# Changing a nanobody against a CRISPR-associated protein

The target was a CRISPR-associated protein from an Ignavibacteriota bacterium, possibly a single domain of it.

Target sequence: MLINISNNHSSSWQTNQLEMAINKYESIVDFDFPRIDPILSEDEINEISEDYYIKIIPYFSNADRFNAVHLMAEPTFTFCLVSKLLKKGIEVISSTTKGEIKNTKEEGEIEFVKFRKYSNF

Starting nanobody, numbered sequentially along the chain: QVQLQESGGGLVQAGGSLRLSCVASGRSIGDDWSVWFRQAPGKERKFVAAIQDERTFSAESVKGRFTISRDNAKNTVHLQMNSLKPEDTAVYYCHSLNEPTGAKYWGKGTQVTVSS

Co-folded model of the target and the binder:
Amino acid sequence: MLINISNNHSSSWQTNQLEMAINKYESIVDFDFPRIDPILSEDEINEISEDYYIKIIPYFSNADRFNAVHLMAEPTFTFCLVSKLLKKGIEVISSTTKGEIKNTKEEGEIEFVKFRKYSNF
Amino acid sequence: QVQLQESGGGLVQAGGSLRLSCVASGRSIGDDWSVWFRQAPGKERKFVAAIQDERTFSAESVKGRFTISRDNAKNTVHLQMNSLKPEDTAVYYCHSLNEPTGAKYWGKGTQVTVSS
Repeated sequence: MLINISNNHSSSWQTNQLEMAINKYESIVDFDFPRIDPILSEDEINEISEDYYIKIIPYFSNADRFNAVHLMAEPTFTFCLVSKLLKKGIEVISSTTKGEIKNTKEEGEIEFVKFRKYSNF
Repeated sequence: QVQLQESGGGLVQAGGSLRLSCVASGRSIGDDWSVWFRQAPGKERKFVAAIQDERTFSAESVKGRFTISRDNAKNTVHLQMNSLKPEDTAVYYCHSLNEPTGAKYWGKGTQVTVSS
């Protein structure tokens, strides 16, 4: 199962992105995108990330071949949540894209390339 | 509690057509991600087509040949398969995901065999 936490609901993904995700993870669940208010403190970011972490864990089953979180959000929230997930041994991924910014943002302008893991080296 | 039952598989000649149906019982699947997968012998299960709301997706290998649809009144998902090729030979599985709960269900599969 793949949990999607990004500004793009999986129903809006390009077909190659969706195909790649479903082939590996079989199921996609979209969580509400975290709107991180610029005024929030580090402690408040940690609280929001903890809330997401607690909500994520029940979705994963040992019966699934692969479980991951697709996470593309505000950087300080992202770092906090990735740190909690990686500590639990849960894979976290992002999407990479290619394309030119000169044109409209219609789905054909920016092309999905691959998923990339968040890694500790 | 929720059961998915596929039907419409069989033997067909290359260039022919089949229509698969997946009937759900025990719950409405109208708001679910509904997905057709297929598995050829000795291979991993692969995405074929998906539907959520009115938006549909097809794997590149079946684009323009296969069409997924949903009849919410009958709680049924269909896969219309046209211009069938021997490479389409597989067991076809219906899959449904309820996003709010994360609950997911699999059918038992239906065999499709395309002869040359």

All structures and binding outcomes described here are computational predictions, and none was measured in an assay.

## F57W

From what the model said, F57W likely enhanced binding by a large margin. In the binder's CDR2, Phe57 had rested against the target's Ser11 and Leu18. Tryptophan kept those contacts, reached Thr15 and formed a hydrogen bond to the backbone of Trp13.

Its larger ring system probably covered this partly polar, partly hydrophobic patch more fully. The variant became the best design so far.

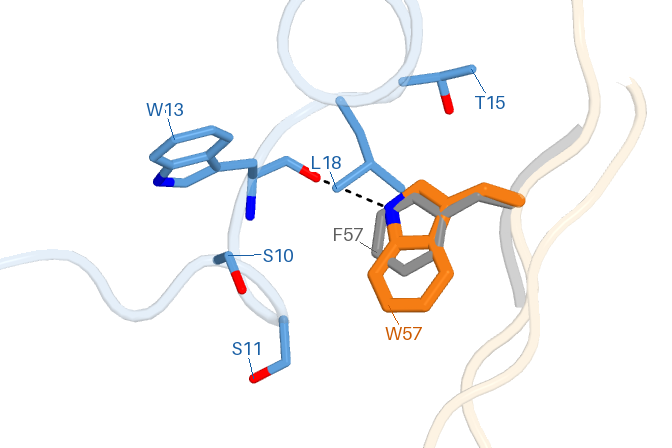
F57W beside target Ser11, Trp13, Thr15 and Leu18, with the old side chain in gray, the new one in orange and target residues in blue. In every panel, a dashed line is a polar contact in that particular model; the description keeps to bonds found in a majority of the models.

## E99Y

In the prediction, E99Y made the binder less sticky toward the target. Glu99 in CDR3 had hydrogen-bonded to the target's His9 and lain against Val29 and Asp30, close to the aspartate's negative charge.

Tyrosine kept the bond and the packing, removed the like-charge pairing and added a hydrogen bond to the Asp30 backbone. These contacts did not explain the decline, and Glu99 stayed.

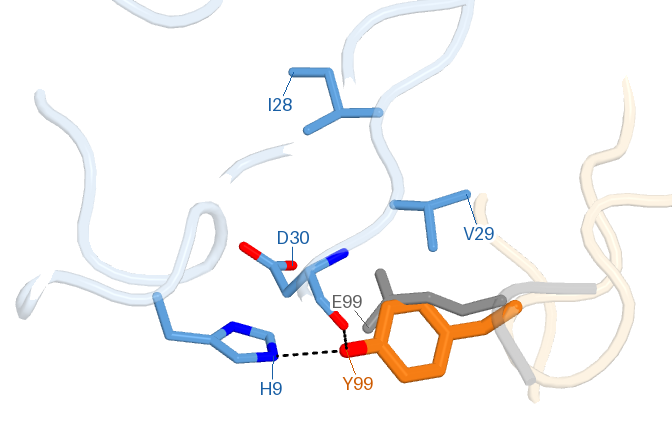
E99Y near target His9, Ile28, Val29 and Asp30.

## W33F, L97P and G102K

Swapped into the best design so far, W33F, L97P and G102K severely impaired predicted binding. In CDR1, Phe33 touched the target's Leu18 and Ile28 but gave up the contacts tryptophan had made with Ser10 and Ser11. In CDR3, Pro97 kept target Ser27 but lost Val29, and Lys102 found no stable partner.

Proline restricts the backbone and may have reshaped the loop, although no change could be blamed individually. All three were dropped.

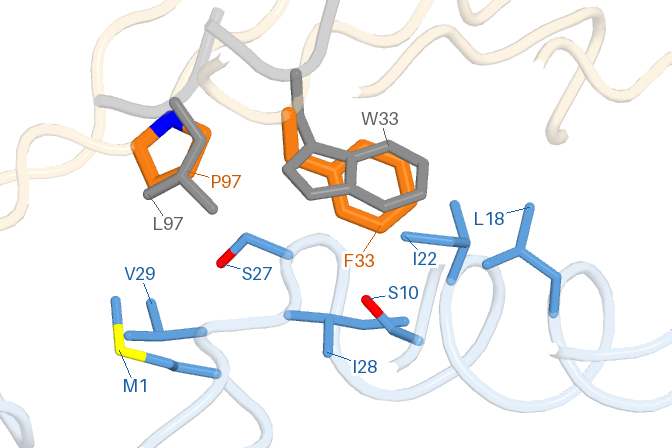
W33F and L97P with target residues including Ser10, Leu18, Ser27, Ile28 and Val29.

## V35E and A59K

According to the prediction, the variant with V35E and A59K bound far worse than the best design so far. Val35 in CDR1 had only grazed the target's Ile22, and Ala59 in CDR2 had been similarly marginal at target Glu19.

The model could not place this variant reliably, so there were no new contacts to interpret. A charge beside hydrophobic Ile22 could be costly, but that remained a guess. Neither change was kept.

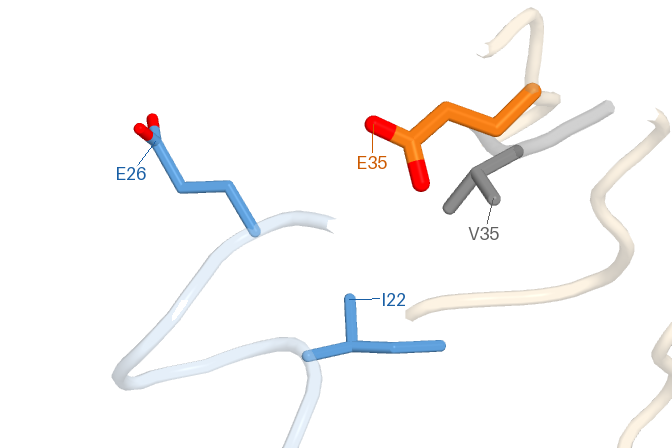
V35E near target Ile22 and Glu26.

## H95M and K104L

The model indicated that H95M and K104L together likely diminished binding sharply. Both lay in CDR3, where His95 had hydrogen-bonded to the target's Ser27, and Lys104 had packed against target Met1 and formed a salt bridge with Asp64.

No trustworthy binding arrangement emerged. Hydrophobic side chains could not reproduce those polar interactions, which plausibly contributed to the loss. Both original residues stayed.

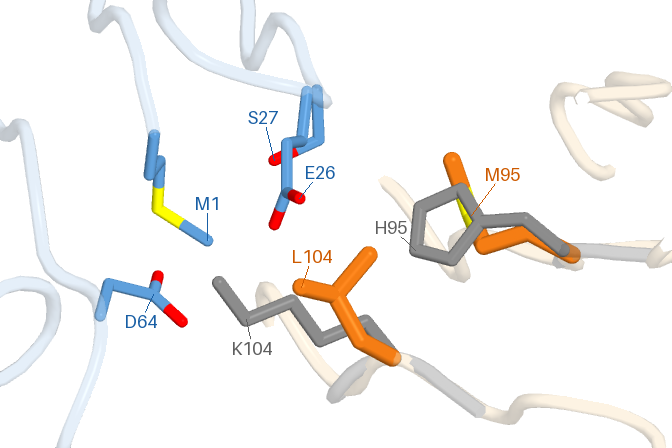
K104L and H95M near target Met1, Glu26, Ser27 and Asp64.

## Q52N, T101S and G102N

With Q52N, T101S and G102N, the modelled binder became much less sticky toward the target. The original residues had all made only faint contact. Asn52 in CDR2 gained a hydrogen bond to the target's Ser11. In CDR3, Asn102 settled against target Met1 and Tyr59, while Ser101 made no lasting contact.

However, the binder's His95 and Leu97 lost target Ser27, and its Pro100 lost a backbone hydrogen bond to Tyr59. Disturbance along CDR3 may have outweighed the local gains, and the variant was discarded.

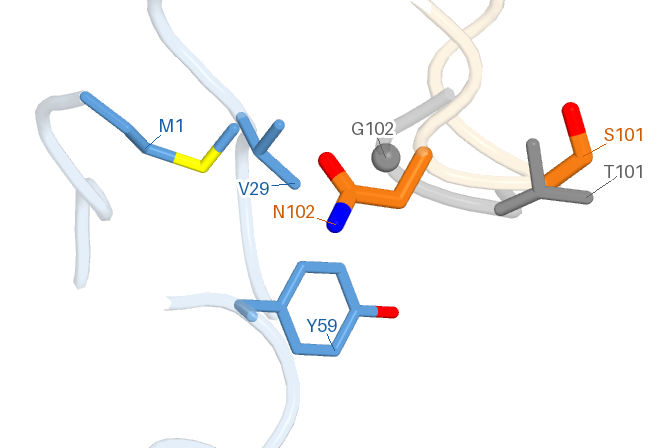
G102N and T101S near target Met1, Val29 and Tyr59.

## G30A

Introduced into the best design so far, G30A did not appreciably alter predicted binding. Neither glycine nor alanine at this CDR1 position made steady contact with the target, so the added methyl group apparently had nothing to engage. Gly30 was retained.

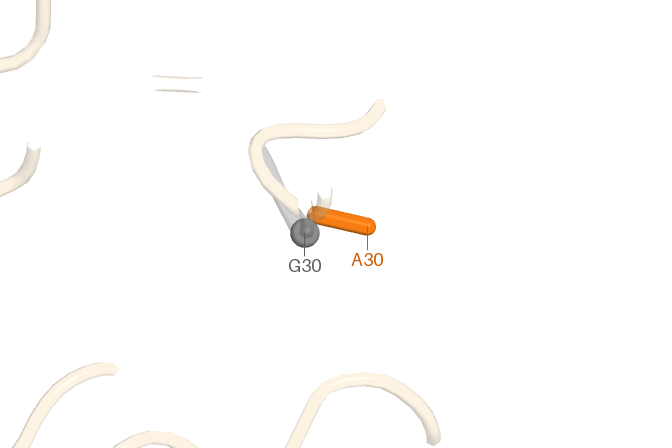
G30A, with no target residue close enough to be drawn.

## A50I and R55A

The variant combining A50I and R55A in CDR2 was predicted to bind worse than the best design so far. Ile50 packed against the target's Leu18 and Ile22, where alanine had hardly reached. Ala55 gave up arginine's packing on target Ser11 and Ser12 and its hydrogen bonds to the Ser11 and Trp13 backbone.

The binder's Trp33 also lost Leu18, and Trp57 lost Thr15 and its bond to Trp13. Isoleucine may have crowded these neighbors, but its effect could not be separated from the arginine's removal. Both changes were rejected.

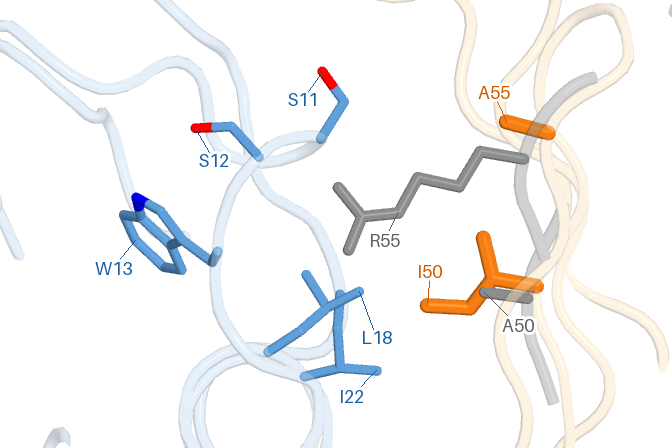
R55A and A50I with target Ser11, Ser12, Trp13, Leu18 and Ile22.

## R55K

From what the model said, R55K likely had little effect on binding. Lysine kept the positive charge and the hydrogen bond to the target's Ser11 backbone, but lost arginine's other contacts. The binder's Trp57 also lost its bond to target Trp13.

Those interactions therefore seemed less important than they looked. With no gain on offer, Arg55 remained.

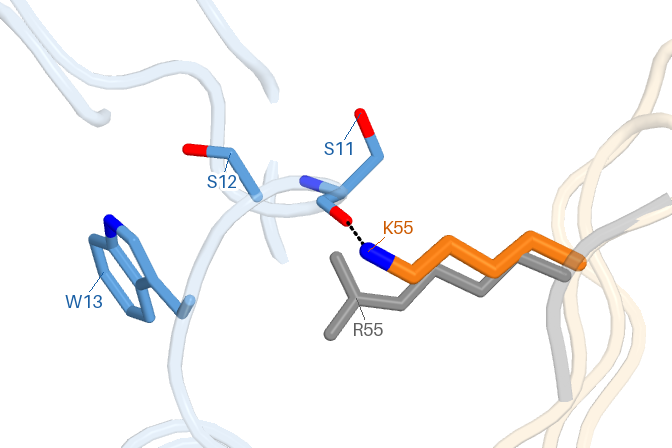
R55K beside target Ser11, Ser12 and Trp13.

## W57M

W57M left the binder far less sticky toward the target in the prediction. Tryptophan had spanned the target's Ser11, Trp13, Thr15 and Leu18, whereas the methionine variant yielded no reliable complex.

Methionine is hydrophobic but narrow and flexible. Together with the earlier step up from phenylalanine, this suggested that the patch favored a broad, rigid ring system. Trp57 stayed.

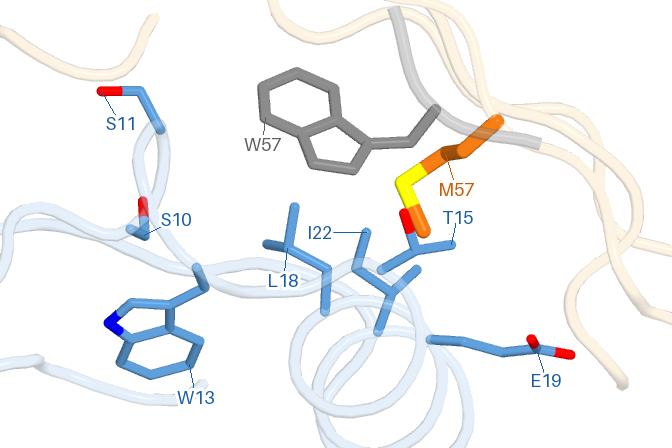
W57M among target residues including Ser11, Trp13, Thr15 and Leu18.

## R55M

Placed in the best design so far, R55M left predicted binding about the same. Methionine only brushed the target's Ser11, giving up arginine's charge and hydrogen bonds. The binder's Trp57 lost both its bond to target Trp13 and its packing on Thr15.

Position 55 thus appeared tolerant, and Trp57's advantage seemed not to depend on those particular contacts. The result also cast more suspicion on A50I in the earlier pair, without proving it responsible. Arg55 was kept.

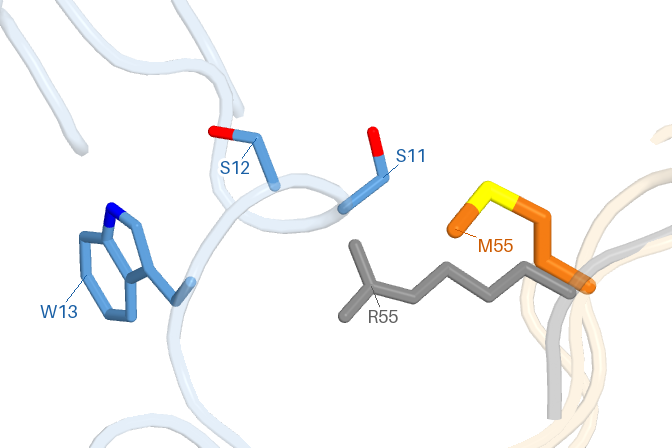
R55M beside target Ser11, Ser12 and Trp13.

## E99D

According to the prediction, the E99D variant bound worse than the best design so far. The shorter aspartate lost glutamate's hydrogen bond to the target's His9 and only skimmed Ile28, Val29 and Asp30.

It may have kept the cost of a negative charge while losing useful contacts, though charge could not account for the earlier tyrosine result. The change was not adopted.

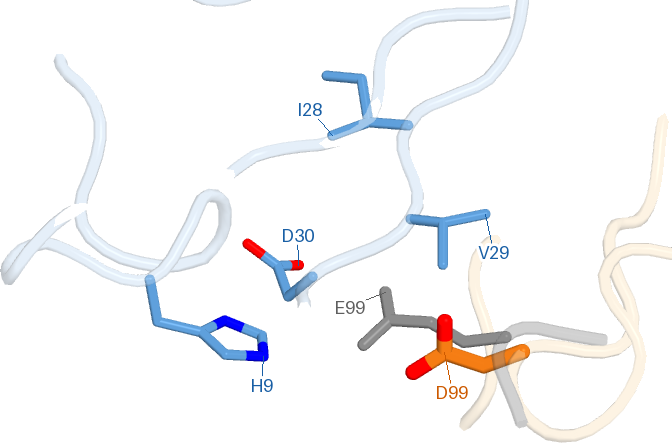
E99D near target His9, Ile28, Val29 and Asp30.

## L97F and E99S

The model suggested that L97F and E99S together enhanced binding. In CDR3, Leu97 had touched the target's Ser27 and Val29, while Phe97 covered Ile22, Ser27 and Ile28. Ser99 gave up glutamate's contacts, including the like-charge pairing, and made a backbone-to-backbone hydrogen bond with target Asp30. The binder's His95 switched its bond from Ser27 to the Glu26 backbone.

An aromatic ring suits isoleucine neighbors, and a small neutral residue may have let the loop approach the target's strand more closely. Their shares of the gain were unknown, and both were carried into the new best design so far.

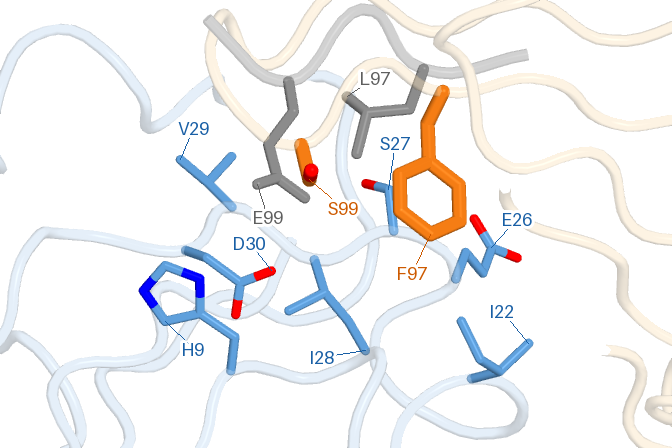
L97F and E99S with target residues including Ile22, Ser27, Ile28 and Asp30.

## D53L

D53L rendered the modelled binder no more or less sticky toward the target. This CDR2 position had no consistent target contact as either aspartate or leucine. The binder's Ser99 picked up hydrogen bonds to target Ile28 and Asp30, but they brought no evident benefit. Asp53 stayed.

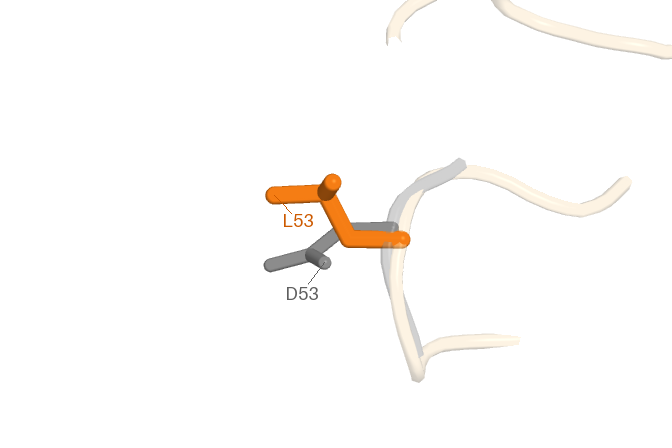
D53L, with no target residue near enough to be drawn.

## W33Y, Q52F and P100K

Swapped into the best design so far, W33Y, Q52F and P100K boosted predicted binding. Tyr33 in CDR1 lost the target's Leu18 but kept packing on Ser10 and Ser11, adding hydrogen bonds to Ser10 and the Ser11 backbone. Phe52 in CDR2 lay against target His9 and Ser11, where glutamine had scarcely made contact.

In CDR3, Lys100 lost proline's backbone bond to target Tyr59 and only grazed the surface. The binder's Val35 now packed on target Ile22. Tyrosine's hydroxyl plausibly suited the serine-rich patch, but no change was tested alone. All three were carried forward.

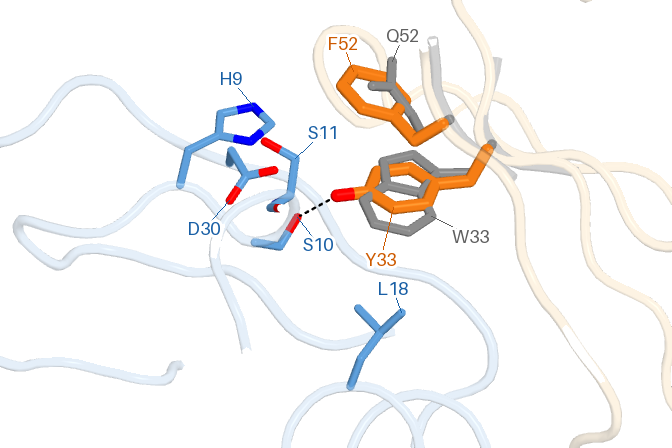
W33Y and Q52F with target residues including His9, Ser10, Ser11 and Leu18.

## F52H, W57D and F97I

The variant with F52H, W57D and F97I was computed to bind far worse than the best design so far. His52 had only slight contact with the target's His9 and Ser11. Asp57 hydrogen-bonded to target Thr15 and still touched Leu18, but lost Ser11 and Trp13. Ile97 kept target Ser27 while losing Ile22 and Ile28.

Reduced aromatic coverage was a likely cause. The methionine result made the loss of Trp57 a strong suspect, although the other changes could have contributed. None was kept.

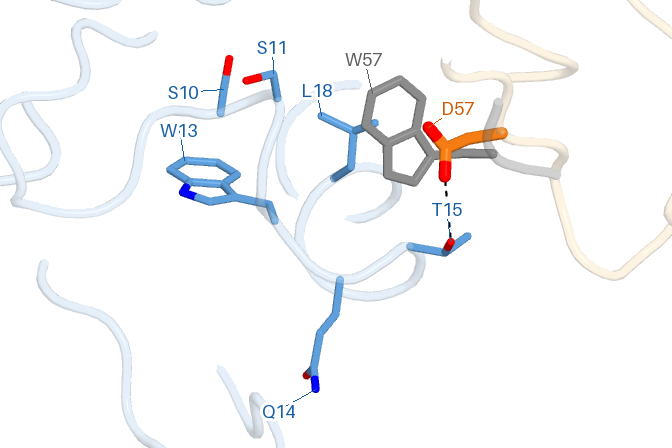
W57D among target residues including Ser11, Trp13, Thr15 and Leu18.

## F52L, R55H and G102A

From what the model said, F52L, R55H and G102A together likely left binding much as it was. Leu52 and His55 only grazed the target's Ser11, giving up phenylalanine's packing and arginine's backbone-directed hydrogen bonds. Ala102 packed on target Tyr59, and the binder's Tyr33 lost its packing on Ser10.

Either the lost contacts mattered little or the alanine compensated for them. The best design so far was unchanged.

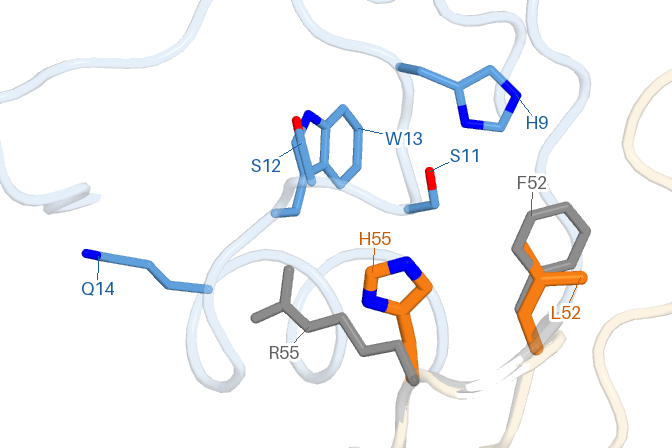
R55H and F52L near target His9, Ser11, Ser12 and Trp13.

## The final design

The best design overall carried W33Y, Q52F, F57W, L97F, E99S and P100K. It was predicted to bind far better than the starting nanobody, with a confidently modelled interface.

Final sequence: QVQLQESGGGLVQAGGSLRLSCVASGRSIGDDYSVWFRQAPGKERKFVAAIFDERTWSAESVKGRFTISRDNAKNTVHLQMNSLKPEDTAVYYCHSFNSKTGAKYWGKGTQVTVSS

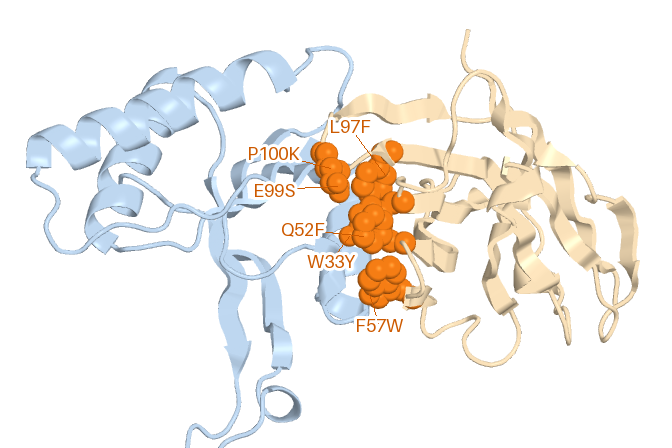
The whole final complex, with the target in pale blue, the binder in pale orange and side chains that differ from the start as orange spheres.

## What the predictions favored against this target

The clearest preference was for tryptophan at binder position 57, over the target's Ser11 and Leu18. The predictions also favored Phe97 against target Ile22 and Ile28, a small neutral Ser99 beside Asp30, and a hydrogen-bonding aromatic, Tyr33, at Ser10 and Ser11. These three gained only in combinations, as did Phe52 and Lys100, whose value was less clear.

The binder's His95 and Lys104 appeared worth keeping as polar partners for the target's Glu26 region and Asp64. Framework residues Phe37, Phe47 and Trp106 supplied packing around target Glu19, Ile22 and Glu26, but were never varied. Binder positions 30, 53 and 55 tolerated the single changes tried.

The predictions disfavored methionine at binder position 57 and tyrosine or aspartate at 99. Combined variants also argued for caution with charge at 35 or 59, bulk at 50, proline at 97, and lysine or asparagine at 102. Extra hydrogen bonds did not reliably improve predicted binding, whereas every improvement included better aromatic coverage of some part of the target.